The target is the glutaredoxin domain-containing protein of Blepharisma stoltei.

Target sequence: MGCYCSGEDRHSDFHGCVNPFVQVVNDQIKEYDVIIYSKSKDEKSFEAKNLLRKYSIAFEYFELDKLNDDNQVHCVLVELTEKRHPPYIFINGKFWGGIVELQKGLESGEIKALLA

Starting minibinder sequence: QSKEKIKESIIKIMVKLLLELEAKEAKKYAKEQGLLNGLSDEDTKEIFYDAYEIADKMLAKAANQ

Predicted starting complex, target first:
Amino acid sequence: MGCYCSGEDRHSDFHGCVNPFVQVVNDQIKEYDVIIYSKSKDEKSFEAKNLLRKYSIAFEYFELDKLNDDNQVHCVLVELTEKRHPPYIFINGKFWGGIVELQKGLESGEIKALLA
Amino acid sequence: QSKEKIKESIIKIMVKLLLELEAKEAKKYAKEQGLLNGLSDEDTKEIFYDAYEIADKMLAKAANQ
């Protein structure tokens, strides 16, 4: 199964992605200061969570491979971020990136300054 | 035969390494110690994937998540 909106005709492709999780994901991103969409058996997801723990940064996470959603949340994230693979890290309601961007932002002190 | 017990024993060692080391270091150490000798690439991947999940749960518990 690919990451496609189960849409109607060509007009739906521009204006009407009917993925029922778009609003849920947008709400989650705003609810938490730091949120990771991760995968439970994934090296980069493991490292991202552990890096945040090392810096004592509180975060929420959702494991894409454990949602009973027919991969629809993952599809929303791919469309929203243009990133195909977890982890997806959001900080203060904005997409930060994956493990590389997380590591750079923690090492520079920028993420801690944003969350202070 | 207990091929699954061998994999489980290696998973436990990998989990211990992941509690102390970053993933790249843990994998390097396991390879250098011969822990992965005789394993197919697929078996090695399965071991690492299980170890990541288990280690993450343990680290989350230690962090009160």

All structures and binding effects described here are computed, and none has been measured.

Against the starting design, which is the reference until a variant improves on it, the D50E/D56Q variant loses heavily on predicted affinity. Both substitutions fall in the binder's third helix, where Asp50 forms a salt bridge with target Lys41, and Asp56 forms salt bridges with target Lys49 and Arg53. Glutamate keeps its charge but reaches farther, whereas glutamine is neutral. The variant cannot be placed reliably on the target, and the lost charge is a plausible cause.

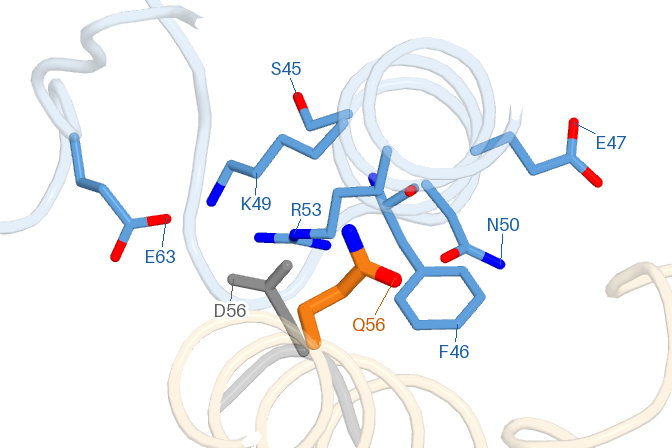
D56Q is overlaid on the reference pose near target Phe46, Lys49 and Arg53, with the old side chain gray, the new one orange and target residues blue. Here and below, any dashes link polar atoms that lie close in one sampled model; the text goes by what most predictions agree on, which may be fewer bonds.

Within the binder, the E53S/K57R change decreases predicted affinity for the target. Glu53, in the third helix, lies against target Ser40 and Lys41 and pairs with the charges of Lys41 and Lys66. The short, neutral serine loses both salt bridges and only grazes the surface. Binder Arg57, like the lysine it replaces, leaves a positive charge near target Lys66, so the variant appears to give up attraction without relieving repulsion.

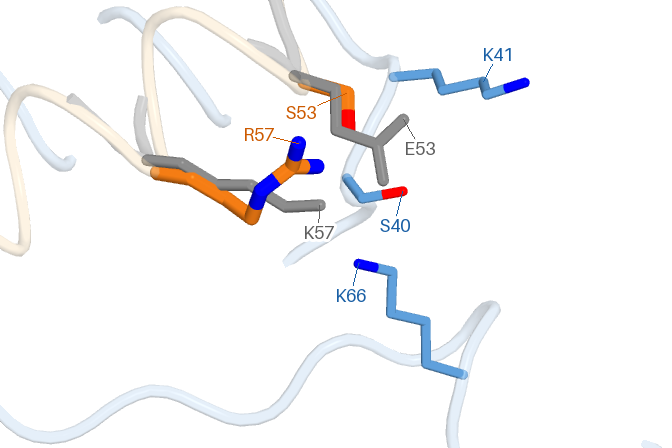
E53S/K57R is shown with target Ser40, Lys41 and Lys66.

Bearing the L18W/Y52K substitutions, the binder is predicted to bind the target far less strongly. Leu18 in its first helix and Tyr52 in its third both rest against target Phe46, and the tyrosine also contacts Glu43. No dependable complex emerges. Tryptophan may crowd the phenylalanine, while lysine offers it no aromatic surface.

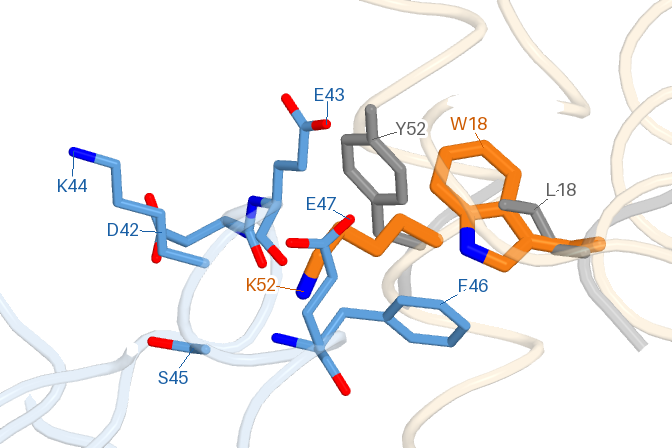
L18W/Y52K is overlaid on the reference pose near target Glu43, Phe46 and Glu47.

Once L18A is introduced, the modelled interaction between binder and target weakens sharply, leaving no well-defined binding arrangement. This single substitution isolates the value of binder Leu18. Alanine suits a helix but its methyl group has little reach, so the loss probably reflects missing hydrophobic contact with target Phe46, perhaps along with looser packing inside the binder.

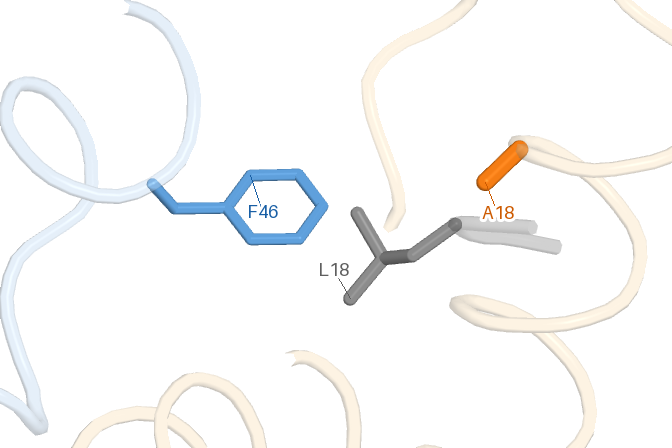
L18A is overlaid on the reference pose beside target Phe46.

It would seem from the prediction that L18F/Q65H leaves affinity much lower. A rigid ring replaces the binder leucine that meets target Phe46, and histidine replaces the terminal Gln65, which hydrogen-bonds to target Arg53 and lies against Phe59. The binder's placement becomes uncertain. Together with the tryptophan and alanine variants, this suggests that position 18 needs leucine's particular size and shape, although the histidine may share the blame.

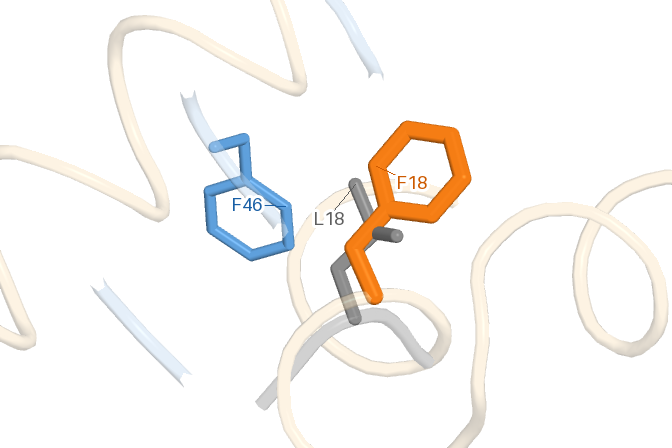
L18F is shown beside target Phe46.

Against the reference, the Y52H/E53T variant loses substantially on computed affinity. At binder position 52, histidine offers target Glu43 and Phe46 a smaller, more polar ring. At position 53, threonine cannot form the salt bridges to target Lys41 and Lys66, and its branching is unfavorable in a helix. Either could explain why no reliable complex is found.

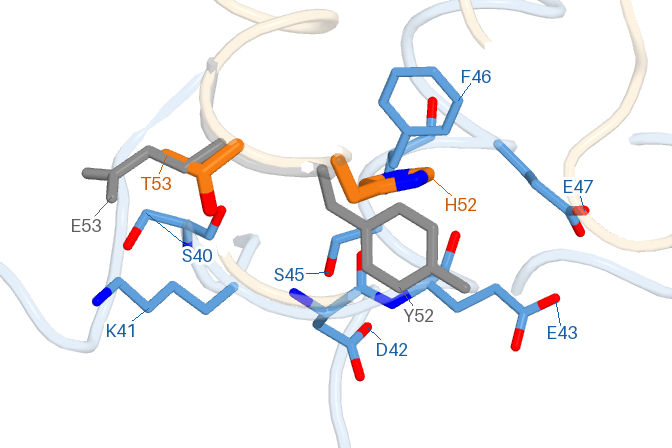
Y52H/E53T is overlaid on the reference pose near target Ser40, Lys41, Glu43 and Phe46.

Within the binder, the Y52R/A60L change greatly decreases expected affinity, and the binding geometry is unresolved. Arginine could in principle pair with target Glu43, but may be a poor substitute for the tyrosine ring against Phe46. Leucine also adds bulk to the third helix where binder Ala60 only brushes target Arg53.

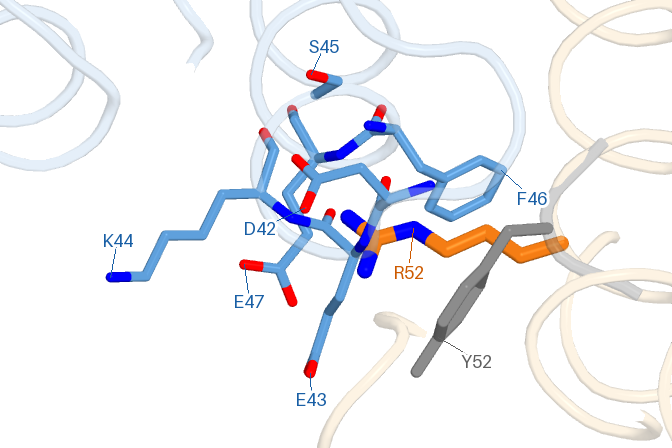
Y52R is overlaid on the reference pose near target Glu43, Phe46 and Glu47.

Bearing the K16M/E22T substitutions, the binder is predicted to bind the target more strongly. Position 16, in the first helix, makes no lasting contact as either lysine or methionine. In the following loop, Glu22 skims target Lys54, and threonine skims both Lys54 and Glu47. Elsewhere, binder Tyr52 gains a hydrogen bond to target Glu43. Removing a negative charge near target Glu47 may help the binder settle, but the two substitutions cannot be judged separately. Both are carried into the new reference.

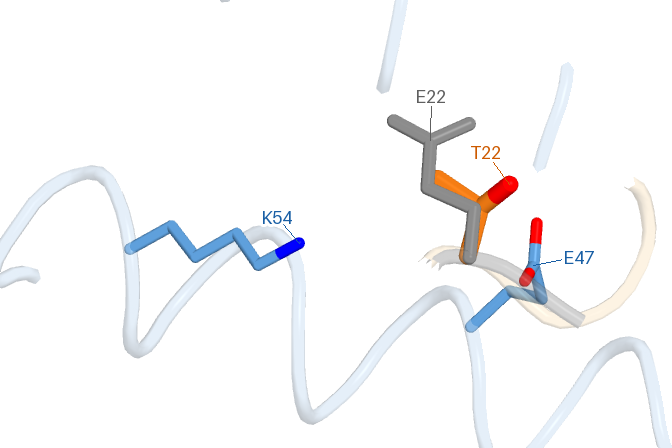
E22T is shown with target Glu47 and Lys54.

Once T22L/E53Y is introduced, the predicted interaction weakens greatly. Leucine puts a larger, nonpolar group in the binder loop beside charged target Glu47 and Lys54. Tyrosine replaces the Glu53 carboxylate with a bulky neutral ring facing target Lys41 and Lys66. The model settles on no clear complex, consistent with a poor chemical match at either site.

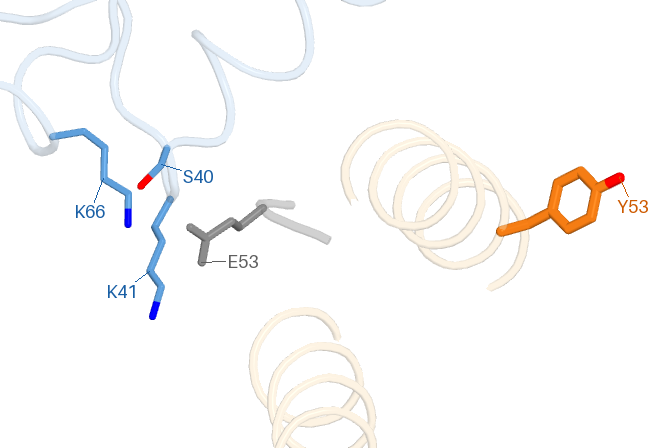
E53Y is overlaid on the reference pose near target Ser40, Lys41 and Lys66.

It would seem that T22M/A60Q leaves computed affinity far lower, again without a trustworthy placement. Binder Thr22 and Ala60 make only glancing contacts, the former with target Glu47 and Lys54 and the latter with Arg53. Losing these hardly explains so large an effect, though the longer side chains may lack room.

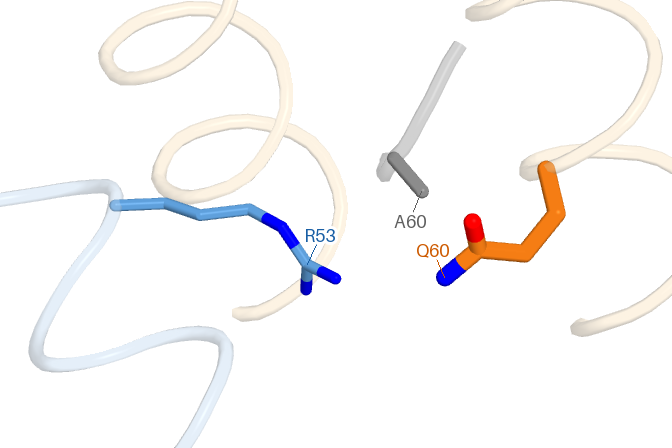
A60Q is overlaid on the reference pose beside target Arg53.

Against the reference, the L18A/A63Q variant loses by a wide margin on predicted affinity and has no dependable bound structure. Binder position 18 again gives up the leucine that meets target Phe46, while glutamine enlarges the Ala63 that sits against target Arg53. L18A was already damaging alone, so this says little about Gln63 except that it provides no rescue.

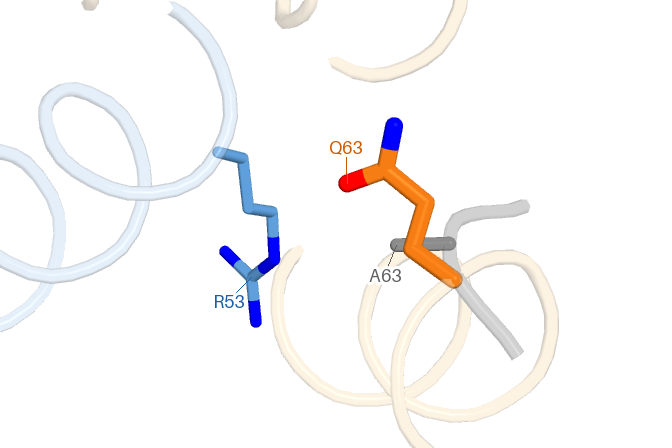
A63Q is shown beside target Arg53.

Within the binder, the Q33N change does not appreciably alter predicted affinity. Neither amide, in the second helix, maintains contact with the target, so shortening the side chain probably costs the interface nothing. The reference keeps Gln33.

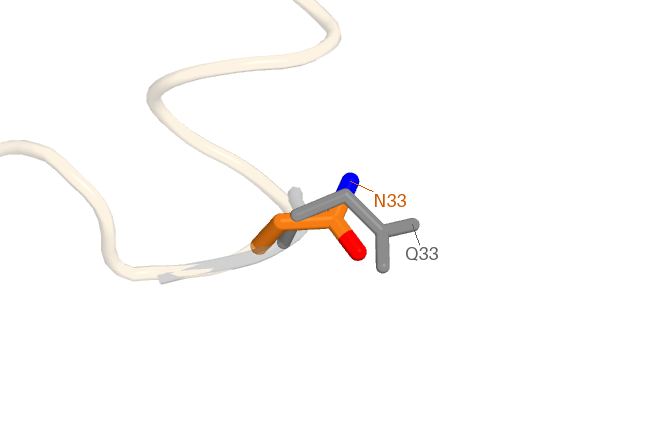
Q33N is shown, with no target residue near enough to be drawn.

Bearing the A30L/Y49K substitutions, the binder is expected to bind the target more strongly. Position 30, in the second helix, stays clear of the target, though leucine might improve the binder's internal packing. In the third helix, Lys49 lies against target Lys41 as the tyrosine did, and binder Tyr52 now contacts Lys41 too. Bringing two lysines together is not an obvious advantage, and the contacts do not reveal which substitution helps. This variant becomes the reference.

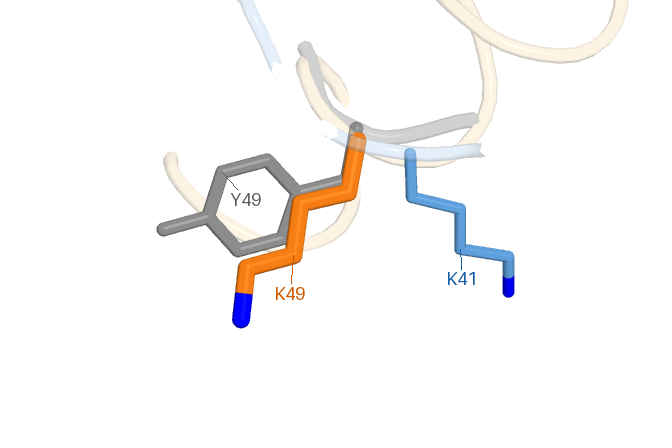
Y49K is shown beside target Lys41.

Once D56Q/Q65I is introduced, the computed interaction weakens markedly. Binder Gln56 still touches target Phe46, contacts Lys49 and hydrogen-bonds to Arg53 and Tyr61, while binder Ala60 also meets Tyr61. However, the aspartate's salt bridges to target Lys49 and Arg53 are gone. At the binder's end, Ile65 loses the glutamine's hydrogen bond to Arg53 and its contact with Phe59. The new contacts, and the removal of a negative charge near target Glu63, apparently fail to repay these combined losses.

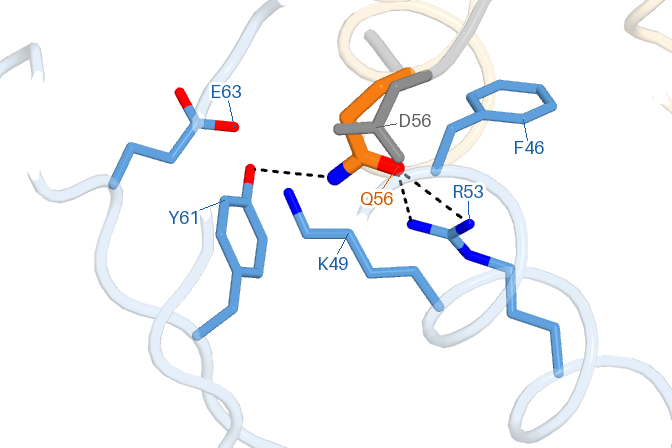
D56Q is shown with target Phe46, Lys49, Arg53, Tyr61 and Glu63.

It would seem that K49N/Y52Q leaves predicted affinity far lower. Asparagine shortens the binder side chain beside target Lys41. Glutamine removes the ring of binder Tyr52, which spans target Lys41, Glu43 and Phe46 and hydrogen-bonds to Glu43. No reliable complex results, as with the earlier variants lacking this tyrosine, which makes its loss the likelier cause.

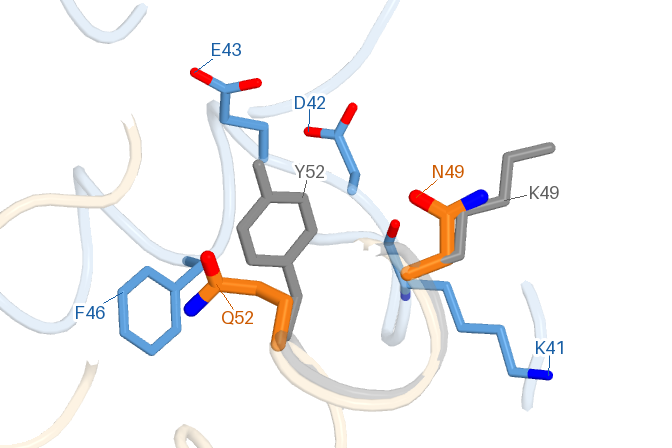
K49N/Y52Q is overlaid on the reference pose near target Lys41, Glu43 and Phe46.

Against the reference, the K49G variant wins on predicted affinity. Glycine at binder position 49 only grazes target Ser40 and Lys41, and binder Tyr52 loses its contact with Lys41, but binder Gln65 gains a hydrogen bond to the backbone of target Phe59. Although glycine usually destabilizes a helix, removing bulk and positive charge beside Lys41 may let the binder seat better. A side chain here appears dispensable, and Gly49 is carried forward.

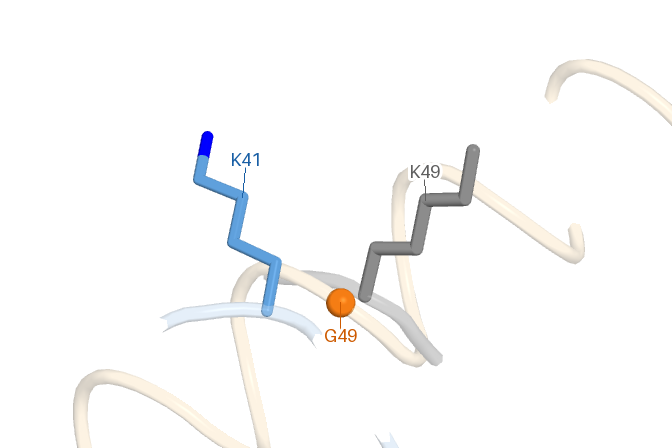
K49G is shown beside target Lys41.

Within the binder, the A23N/Y52K change sharply decreases modelled affinity, leaving its position on the target uncertain. Ala23, in the second helix, fits against target Glu43 and Glu47, where asparagine needs more space. Lysine again replaces binder Tyr52, and its potential attraction to Glu43 does not appear to compensate for the missing ring and the change at position 23.

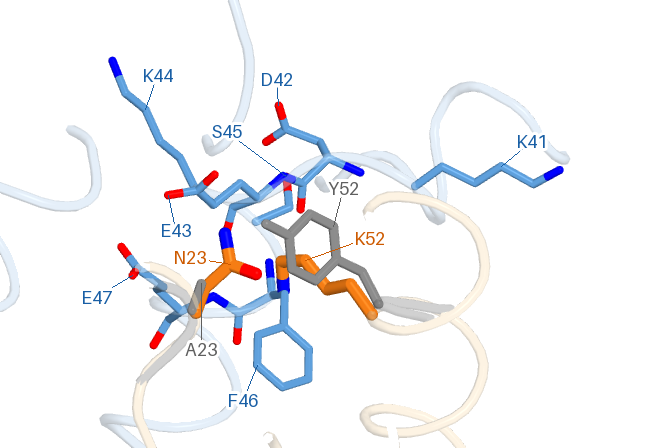
A23N/Y52K is overlaid on the reference pose near target Glu43, Phe46 and Glu47.

Bearing the E53P/Q65V substitutions, the binder is predicted to bind the target less strongly. Binder Pro53 keeps contact with target Ser40 and Lys41 but loses the salt bridge to Lys66, and may distort the third helix. Val65 gives up the glutamine's hydrogen bonds and contacts with target Arg53 and Phe59. Binder Tyr52 gains a contact with target Asp42, while binder Leu59 parts from Arg53. The lost polar interactions offer a reasonable explanation.

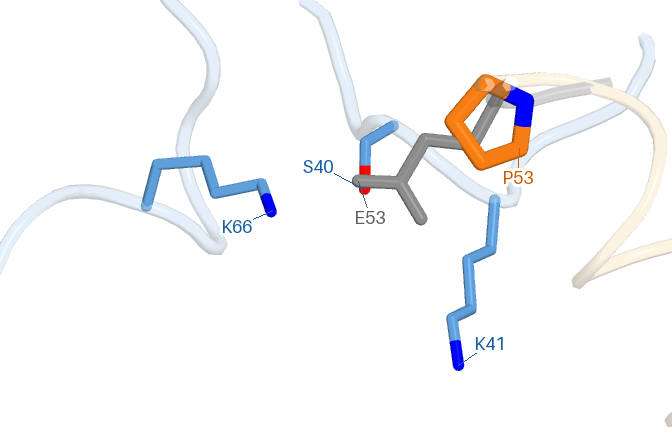
E53P is shown with target Ser40, Lys41 and Lys66.

Once A23N/Y52S is introduced, the predicted interaction weakens severely. Binder Asn23 hydrogen-bonds to target Glu43 and touches Phe46 and Glu47, and binder Phe48 also reaches Glu43. Ser52 retains some contact with target Phe46 but loses the tyrosine's packing and hydrogen bond with Glu43. A hydrogen bond supplied from elsewhere thus seems unable to replace the broad aromatic side chain, and the reference stands.

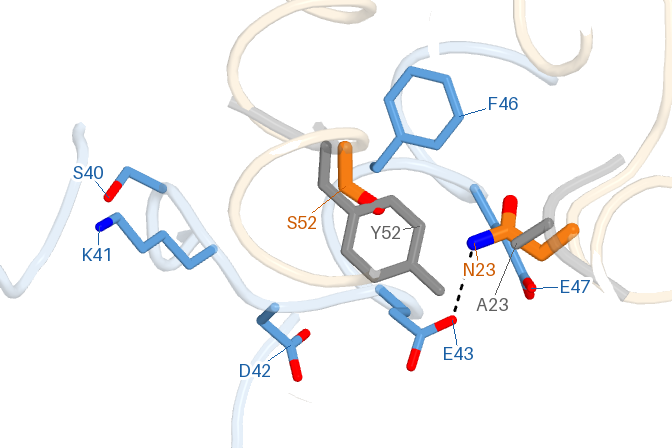
A23N/Y52S is shown with target Lys41, Glu43, Phe46 and Glu47.

The best design overall is the K49G variant, which differs from the start by K16M/E22T/A30L/Y49G. It is predicted to bind far more strongly than the starting design, through a confidently modelled interface.

Final sequence: QSKEKIKESIIKIMVMLLLELTAKEAKKYLKEQGLLNGLSDEDTKEIFGDAYEIADKMLAKAANQ

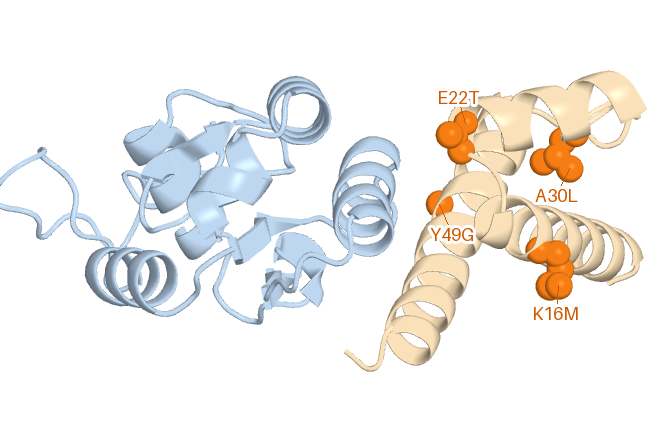
The final complex is shown with the target pale blue, the binder pale orange and the side chains that differ from the start as orange spheres.

The predictions favor a binder that surrounds target Phe46 with fitted hydrophobic surface, supplied by Leu18, Tyr52, Ala55 and Leu59. Leu18 has the most direct support, since shortening it alone is very costly. Tyrosine at 52 combines a ring with a hydrogen bond to target Glu43, and every variant lacking it fares much worse, although each carries a second substitution.

Around this center, the predictions favor complementary charge: binder Asp50 for target Lys41, Glu53 for Lys66, Asp56 for Lys49 and Arg53, and Lys27 for Glu43. Binder position 65 appears to need a hydrogen-bonding amide for target Arg53 and the Phe59 backbone. Small residues seem to suit binder positions 22, 23, 60 and 63, on evidence from paired substitutions, and glycine outperforms lysine at 49. The changes to avoid are resizing Leu18, replacing Tyr52, neutralizing the acidic residues of the third helix and adding bulk at the rim of the interface.